# Fitting a minibinder to an NlpC/P60 domain-containing protein

The surface covered by the binder in this study, on an NlpC/P60 domain-containing protein, was made up of a short stretch of helix, several strands and their neighboring loops. It presented a mixture of hydrophobic, polar and charged side chains.

Target sequence: MSATVVEAARAFLGTPYRHQASTIGAGCDCLGLLRGVWRQLYGDEPMAVPAYRADMRDPLNAAALRLAAERFLLAETGPLEAGQVLLFRLNGAAEPKHCGILVSADRFIHAQERLGVIEANLTEGWSARISGRFRFPDLPLPSGERSERSDG

Starting binder, 83 residues: SKNIPYLEPEIDAKIKEILDLYLAGKVDEARKVALEFLGISESEVTDDELDFRLFQILSHYAQIANMRTAAAGGGGAKKIVKR

In the starting complex, the binder's third helix lay across the target from Leu90, past His98 and Trp126, to Asn121, while its second helix met the target loop bearing Arg114. Nothing was measured: all structures and effects on binding were computed. Each mutant was made from the running best, the top-ranked design up to that point, and compared with it.

## 1. Ile11 to Asp

Changing binder Ile11 to Asp produced predicted binding about equivalent to that of the running best. In the first helix, the isoleucine had only grazed target Arg114 and Leu115. Aspartate formed a salt bridge with that arginine, while binder Asp48 lost contact with target Leu90. The new ion pair may have done little more than repay the cost of stripping water from its charges. The starting design was retained.

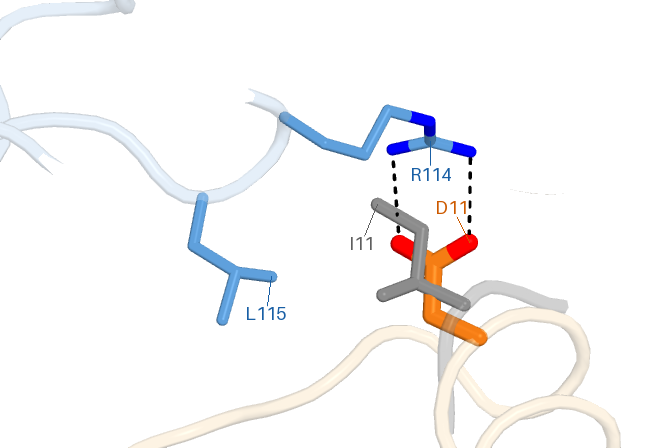
Binder Ile11 to Asp beside target Arg114 and Leu115, with the old side chain gray, the new one orange and target residues blue. Throughout, dashed lines are the polar contacts of just the one model drawn; the text counts only contacts that most of the models share.

## 2. Gln56 to Leu

With Gln56 changed to Leu, the binder was predicted to bind far worse. From the middle of the third helix, the glutamine had hydrogen-bonded to target His98. Leucine preserved the backbone hydrogen bond to target Gln112 and the packing against Gln112 and Trp126, but could offer His98 no polar partner, a likely reason for the decline. Elsewhere, binder Glu49 gained a salt bridge to target Lys97, while binder Asp48 and Arg53 lost packing contacts. Glutamine was kept.

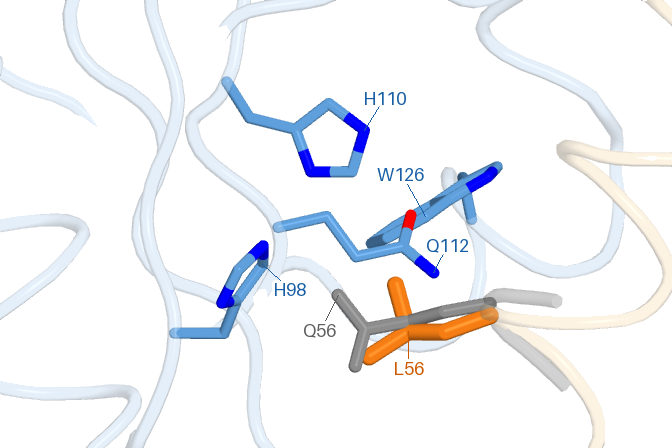
Binder Gln56 to Leu, with target His98, His110, Gln112 and Trp126.

## 3. Gln63 to Glu

The predicted affinity conferred by Gln63 to Glu exceeded that of the running best. Farther along the binder's third helix, the glutamine had hydrogen-bonded to the backbone of target Glu119 and Asn121. Glutamate gave up the Glu119 bond, kept its hold on Asn121 and added a salt bridge to target Arg107. Because the two side chains are nearly the same shape, the mutation probably supplied a complementary charge without disturbing the fit. This mutant became the running best.

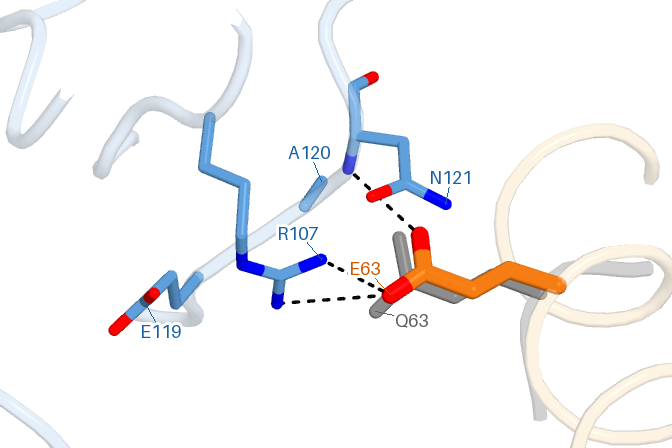
Binder Gln63 to Glu, with target Arg107, Glu119, Ala120 and Asn121.

## 4. Ile15 to Met

For Ile15 to Met, the computed verdict was improved binding. The isoleucine, in the binder's first helix, had made no lasting contact with the target, whereas methionine rested against target Leu115. Its longer, unbranched side chain apparently spanned the gap, extending the hydrophobic cover of a leucine already contacted by binder His60. Met15 was carried forward with Glu63.

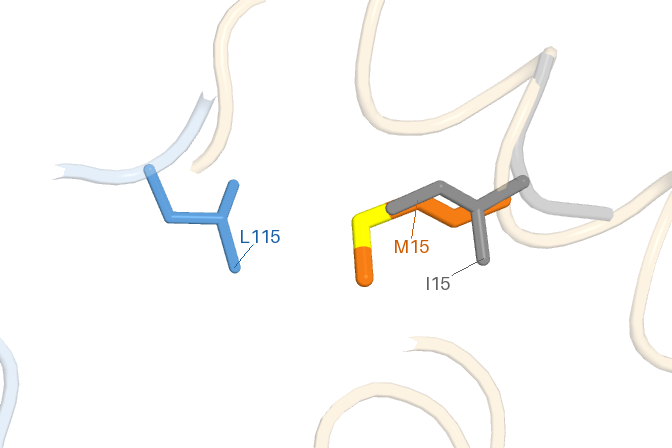
Binder Ile15 to Met, with target Leu115.

## 5. Phe37 to Asp and Lys79 to His

When Phe37 to Asp and Lys79 to His were tested together, the predicted advantage lay heavily with the running best. In the second helix, binder Phe37 had leaned on target Arg114. Aspartate kept the backbone hydrogen bond to that arginine but exchanged the packing for a salt bridge. In the binder's tail, position 79 lost a faint contact with target Glu124, and elsewhere binder His60 parted from target Ile118. An aromatic face may have suited Arg114 better than a charge, although neither mutation was tested alone. Both were discarded.

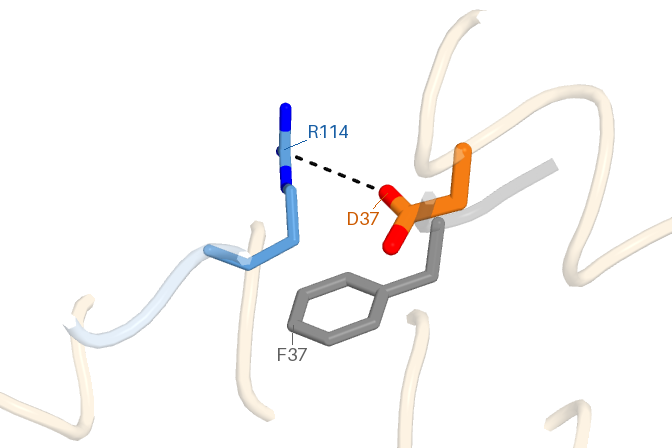
Binder Phe37 to Asp, with target Arg114.

## 6. Phe55 to Asp

Set against the running best, the Phe55 to Asp mutant ranked far lower for predicted binding. This ring in the binder's third helix had covered Gly125, Trp126 and Arg129 of the target helix, but aspartate merely brushed target Thr123. The binder shifted, separating its Phe52 from target His98 and its Arg53 from target Glu113. New contacts, including a salt bridge from binder Asp48 to target Arg129, evidently could not replace the buried nonpolar surface. Phe55 stayed.

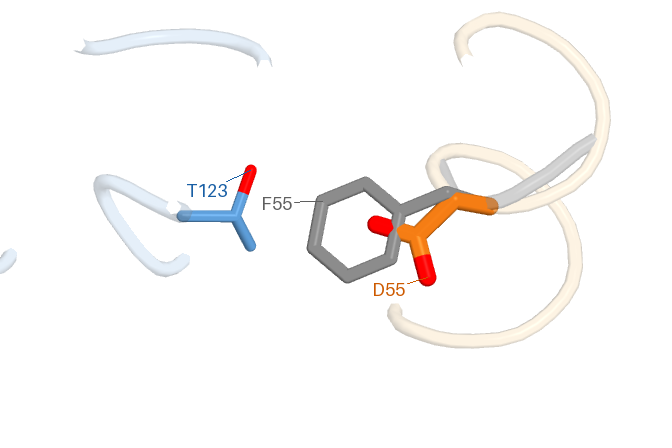
Binder Phe55 to Asp near target Thr123, with the old binder superimposed on the new pose.

## 7. Val45 to Leu

Replacing Val45 with Leu gave about the same modelled binding as the running best. The valine sat in the binder loop leading into the third helix and had no persistent target contact. Leucine just reached target Arg57, presumably too lightly to matter, and was not adopted.

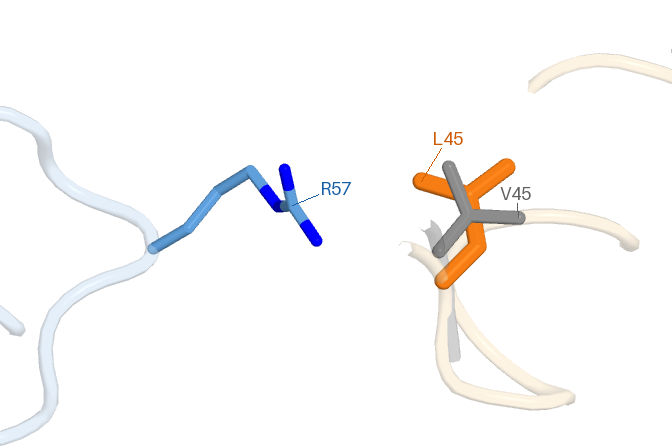
Binder Val45 to Leu, with target Arg57.

## 8. Glu44 to Asp

With Glu44 to Asp in place, the binder was expected to hold the target about as well as before. The mutation shortened a side chain in the same loop while preserving its negative charge. Neither residue engaged the target consistently, in keeping with the neutral result. The running best was unchanged.

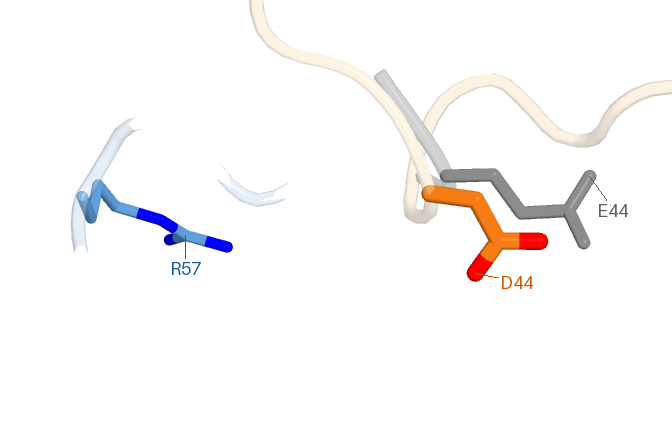
Binder Glu44 to Asp, with target Arg57.

## 9. Asp48 to Lys

The computed affinity of the Asp48 to Lys mutant trailed that of the running best by a wide margin. In the running best, this aspartate near the start of the third helix lay against target Asn91. Lysine made only a glancing contact with target Arg129, and the binder moved. Its Glu49 gained a salt bridge to that arginine, but its Phe52 left target Leu90 and His98. A longer, positive side chain may have been unwelcome so near Arg129. The mutation was dropped.

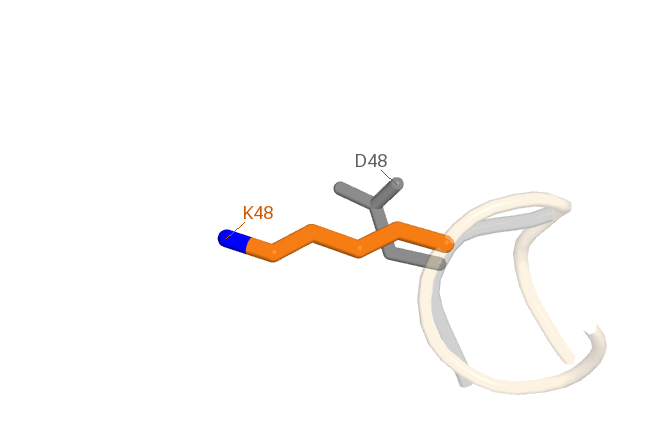
Binder Asp48 to Lys, with the old binder superimposed on the new pose and no target residue near enough to draw.

## 10. Val45 to Trp

For Val45 to Trp, the predicted verdict was much weaker binding. Unlike valine, tryptophan reached from the binder loop to press against target Asn91. The binder settled into a different position, where its Phe52 gained target Gly125 but lost Leu90 and His98. Since leucine had been tolerated here, the much larger indole probably made its contact at the expense of the wider fit. Valine remained.

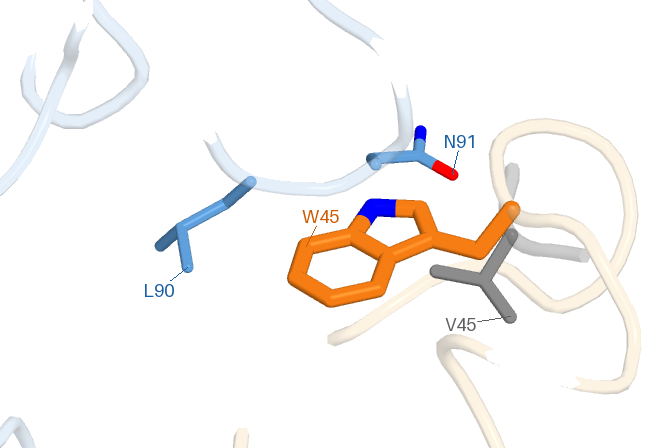
Binder Val45 to Trp near target Leu90 and Asn91, with the old binder superimposed on the new pose.

## 11. Leu7 to Pro and Leu38 to Phe

Leu7 to Pro combined with Leu38 to Phe left a large predicted advantage with the running best. Both mutations made marginal contacts closer: Pro7, in the binder's amino-terminal loop, sat against target Leu115, and Phe38, in its second helix, against target Glu113 and Arg114. However, the binder shifted, and its Arg53 no longer lay against Glu113. Crowding by the ring or a backbone constraint from proline could have been responsible, and the double mutant could not distinguish them. Neither was kept.

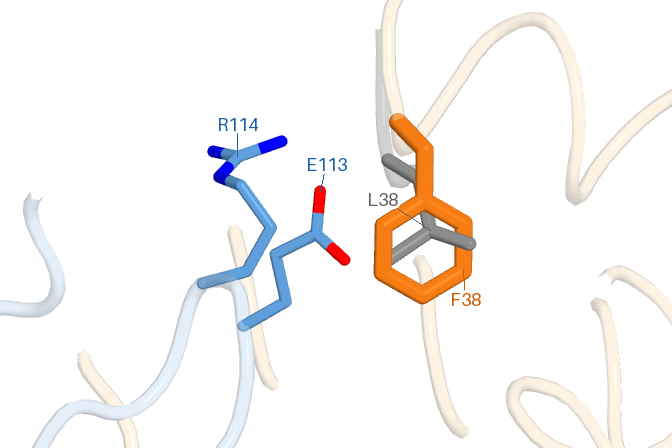
Binder Leu38 to Phe, with target Glu113 and Arg114.

## 12. Asp51 to Glu

The Asp51 to Glu mutant ranked about level with the running best for predicted binding. Although it belonged to the binder's third helix, the aspartate had no stable partner on the target. An extra methylene group brought glutamate to the edge of target Asn91, apparently without creating a useful interaction. Asp51 was retained.

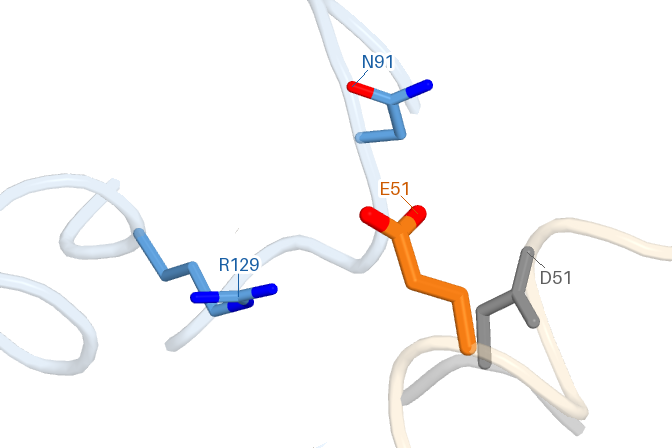
Binder Asp51 to Glu, with target Asn91 and Arg129.

## 13. Leu38 to Ser

Changing Leu38 to Ser produced looser predicted binding than the running best. Both residues only skimmed target Glu113 and Arg114, so the contacts did not explain the loss. Serine is small and polar and favors helices less than leucine does, and it may have given poorer support to the binder's second helix beside Phe37. Leucine stayed.

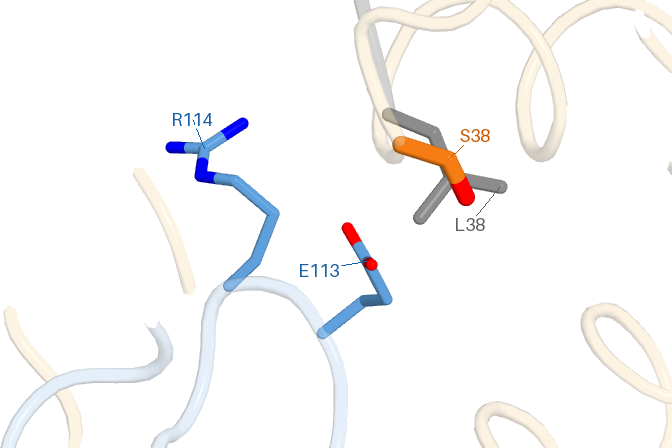
Binder Leu38 to Ser, with target Glu113 and Arg114.

## 14. Asp28 to Lys and Glu49 to Asp

Carrying both Asp28 to Lys and Glu49 to Asp, the binder was predicted to bind about as well as the running best. Position 28, in the second helix, had no regular target contact with either charge. In the third helix, shortening Glu49 removed a salt bridge to target Arg57 but preserved contact with target Leu90. Binder Arg53 also lost its packing against target Glu113. The lost interactions therefore seemed dispensable, unless the mutations offset each other. The pair was not carried forward.

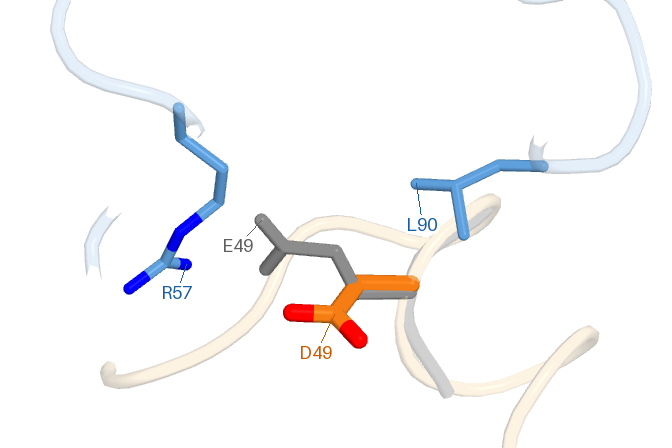
Binder Glu49 to Asp, with target Arg57 and Leu90.

## 15. Phe55 to Ala

The modelled affinity conferred by Phe55 to Ala fell below that of the running best. A methyl group could not reach the target surface at Gly125, Trp126 and Arg129. The binder moved, gaining polar contacts with target Asn91 and Arg129 while its Phe52 withdrew from target Leu90 and His98. This suggested that losing the ring was harmful in itself, and that the charge of aspartate had added a further penalty in mutant 6. Phenylalanine was retained.

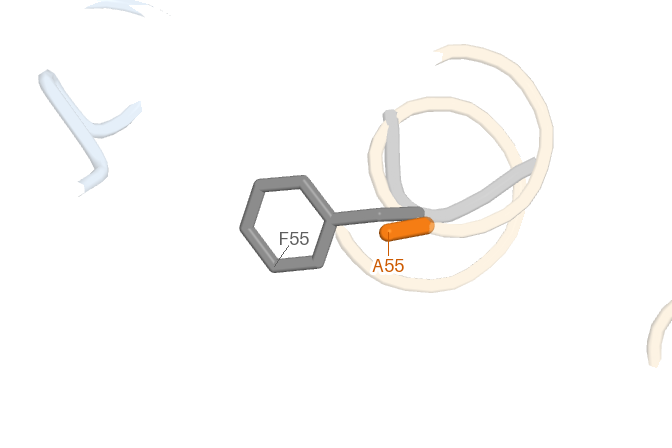
Binder Phe55 to Ala, with the old binder superimposed on the new pose and no target residue near enough to draw.

## 16. Arg83 to Asp

For Arg83 to Asp, predicted binding held roughly steady. The binder's carboxy-terminal residue had made a backbone hydrogen bond to target Arg129, and aspartate retained only a slight contact there. Placing an opposite charge near that arginine yielded no salt bridge, perhaps because the chain end was mobile. The running best stood.

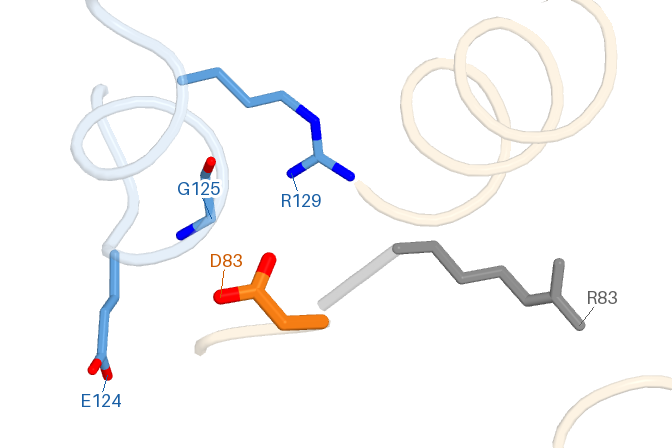
Binder Arg83 to Asp near target Glu124, Gly125 and Arg129, with the old binder superimposed on the new pose.

## 17. Phe52 to Val and Phe55 to Met

In the comparison with Phe52 to Val plus Phe55 to Met, the prediction strongly favored the running best. Binder Phe52 had nestled among target Leu90, His98, Trp126 and Arg129, with binder Phe55 covering the target helix beside it. The mutant could not be placed reliably on the target, so its contacts were unknown. Removing both rings probably dismantled the hydrophobic center of the interface, though the share due to each could not be assigned. Both phenylalanines were kept.

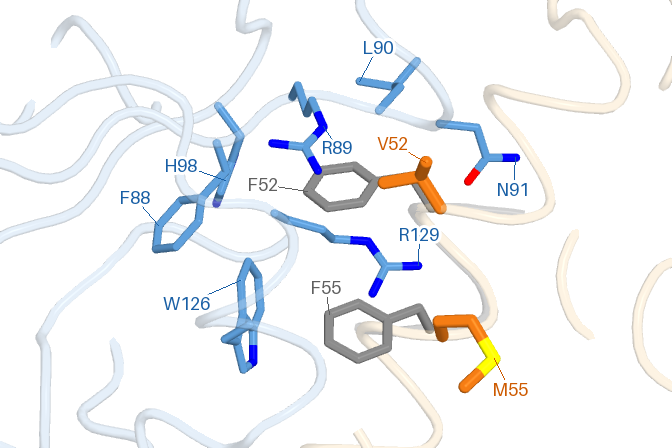
Binder Phe52 to Val and Phe55 to Met, superimposed on the earlier design's pose, with target residues including Leu90, His98, Trp126 and Arg129.

## 18. Lys82 to Ile and Arg83 to Gln

Benchmarked against the running best, the mutant with Lys82 to Ile and Arg83 to Gln ranked higher for predicted binding. In the binder's tail, position 82 traded a light contact with target Arg129 for one with Gly125, and Gln83 maintained the backbone hydrogen bond to Arg129. These small differences did not account for the gain. Removing positive charge near the target arginine may have helped, but Arg83 to Asp had brought no benefit, and neither mutation could be credited separately. Both were carried forward.

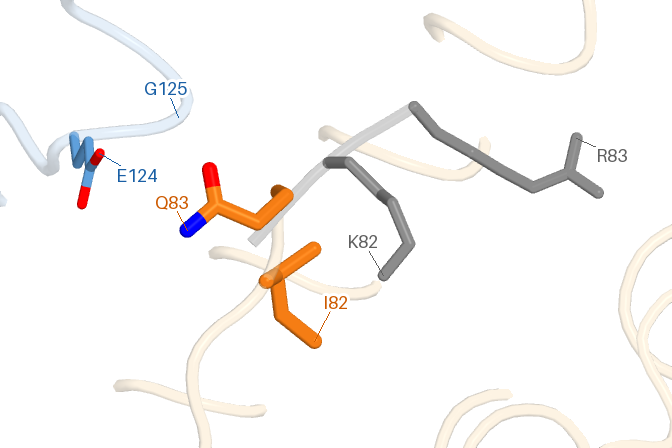
Binder Lys82 to Ile and Arg83 to Gln near target Glu124 and Gly125, with the old binder superimposed on the new pose.

## The resulting design

The best design overall was mutant 18, which combined Ile15 to Met, Gln63 to Glu, Lys82 to Ile and Arg83 to Gln. It ranked far above the starting binder for predicted binding, and its interface was modelled with confidence.

Final sequence: SKNIPYLEPEIDAKMKEILDLYLAGKVDEARKVALEFLGISESEVTDDELDFRLFQILSHYAEIANMRTAAAGGGGAKKIVIQ

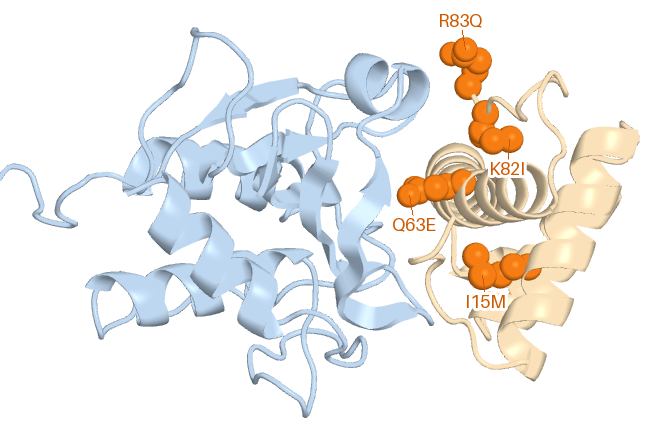
The whole final complex, with the target pale blue, the binder pale orange and the side chains that differ from the start as orange spheres.

## What this target wants from a binder

The predictions favored an aromatic center on the binder's third helix, with Phe52 against target Leu90, His98, Trp126 and Arg129, and Phe55 over target Gly125, Trp126 and Arg129. Beside these rings, position 56 was better served by polar glutamine than by leucine, although its hydrogen bond to target His98 was not evident in the final model.

Around this center, they favored a carboxylate at binder position 63 to meet target Arg107 and Asn121, and a long, flexible hydrophobic side chain at 15 to reach target Leu115. The target loop bearing Glu113 and Arg114 was best covered by binder Phe37 and Leu38, with binder Arg53 supplying a salt bridge. At the binder's tail, the uncharged pair Ile82 and Gln83 was preferred to lysine and arginine.

The predictions argued against a small or acidic residue at binder position 55, lysine at 48, tryptophan at 45 and serine at 38. Aspartate at 37, valine at 52, methionine at 55, proline at 7 and phenylalanine at 38 were also suspect, though seen only in double mutants. Conservative mutations at 44, 45 and 51 changed little. Added contacts improved predicted binding only when the central phenylalanines stayed seated, and even then a new salt bridge did not guarantee a gain.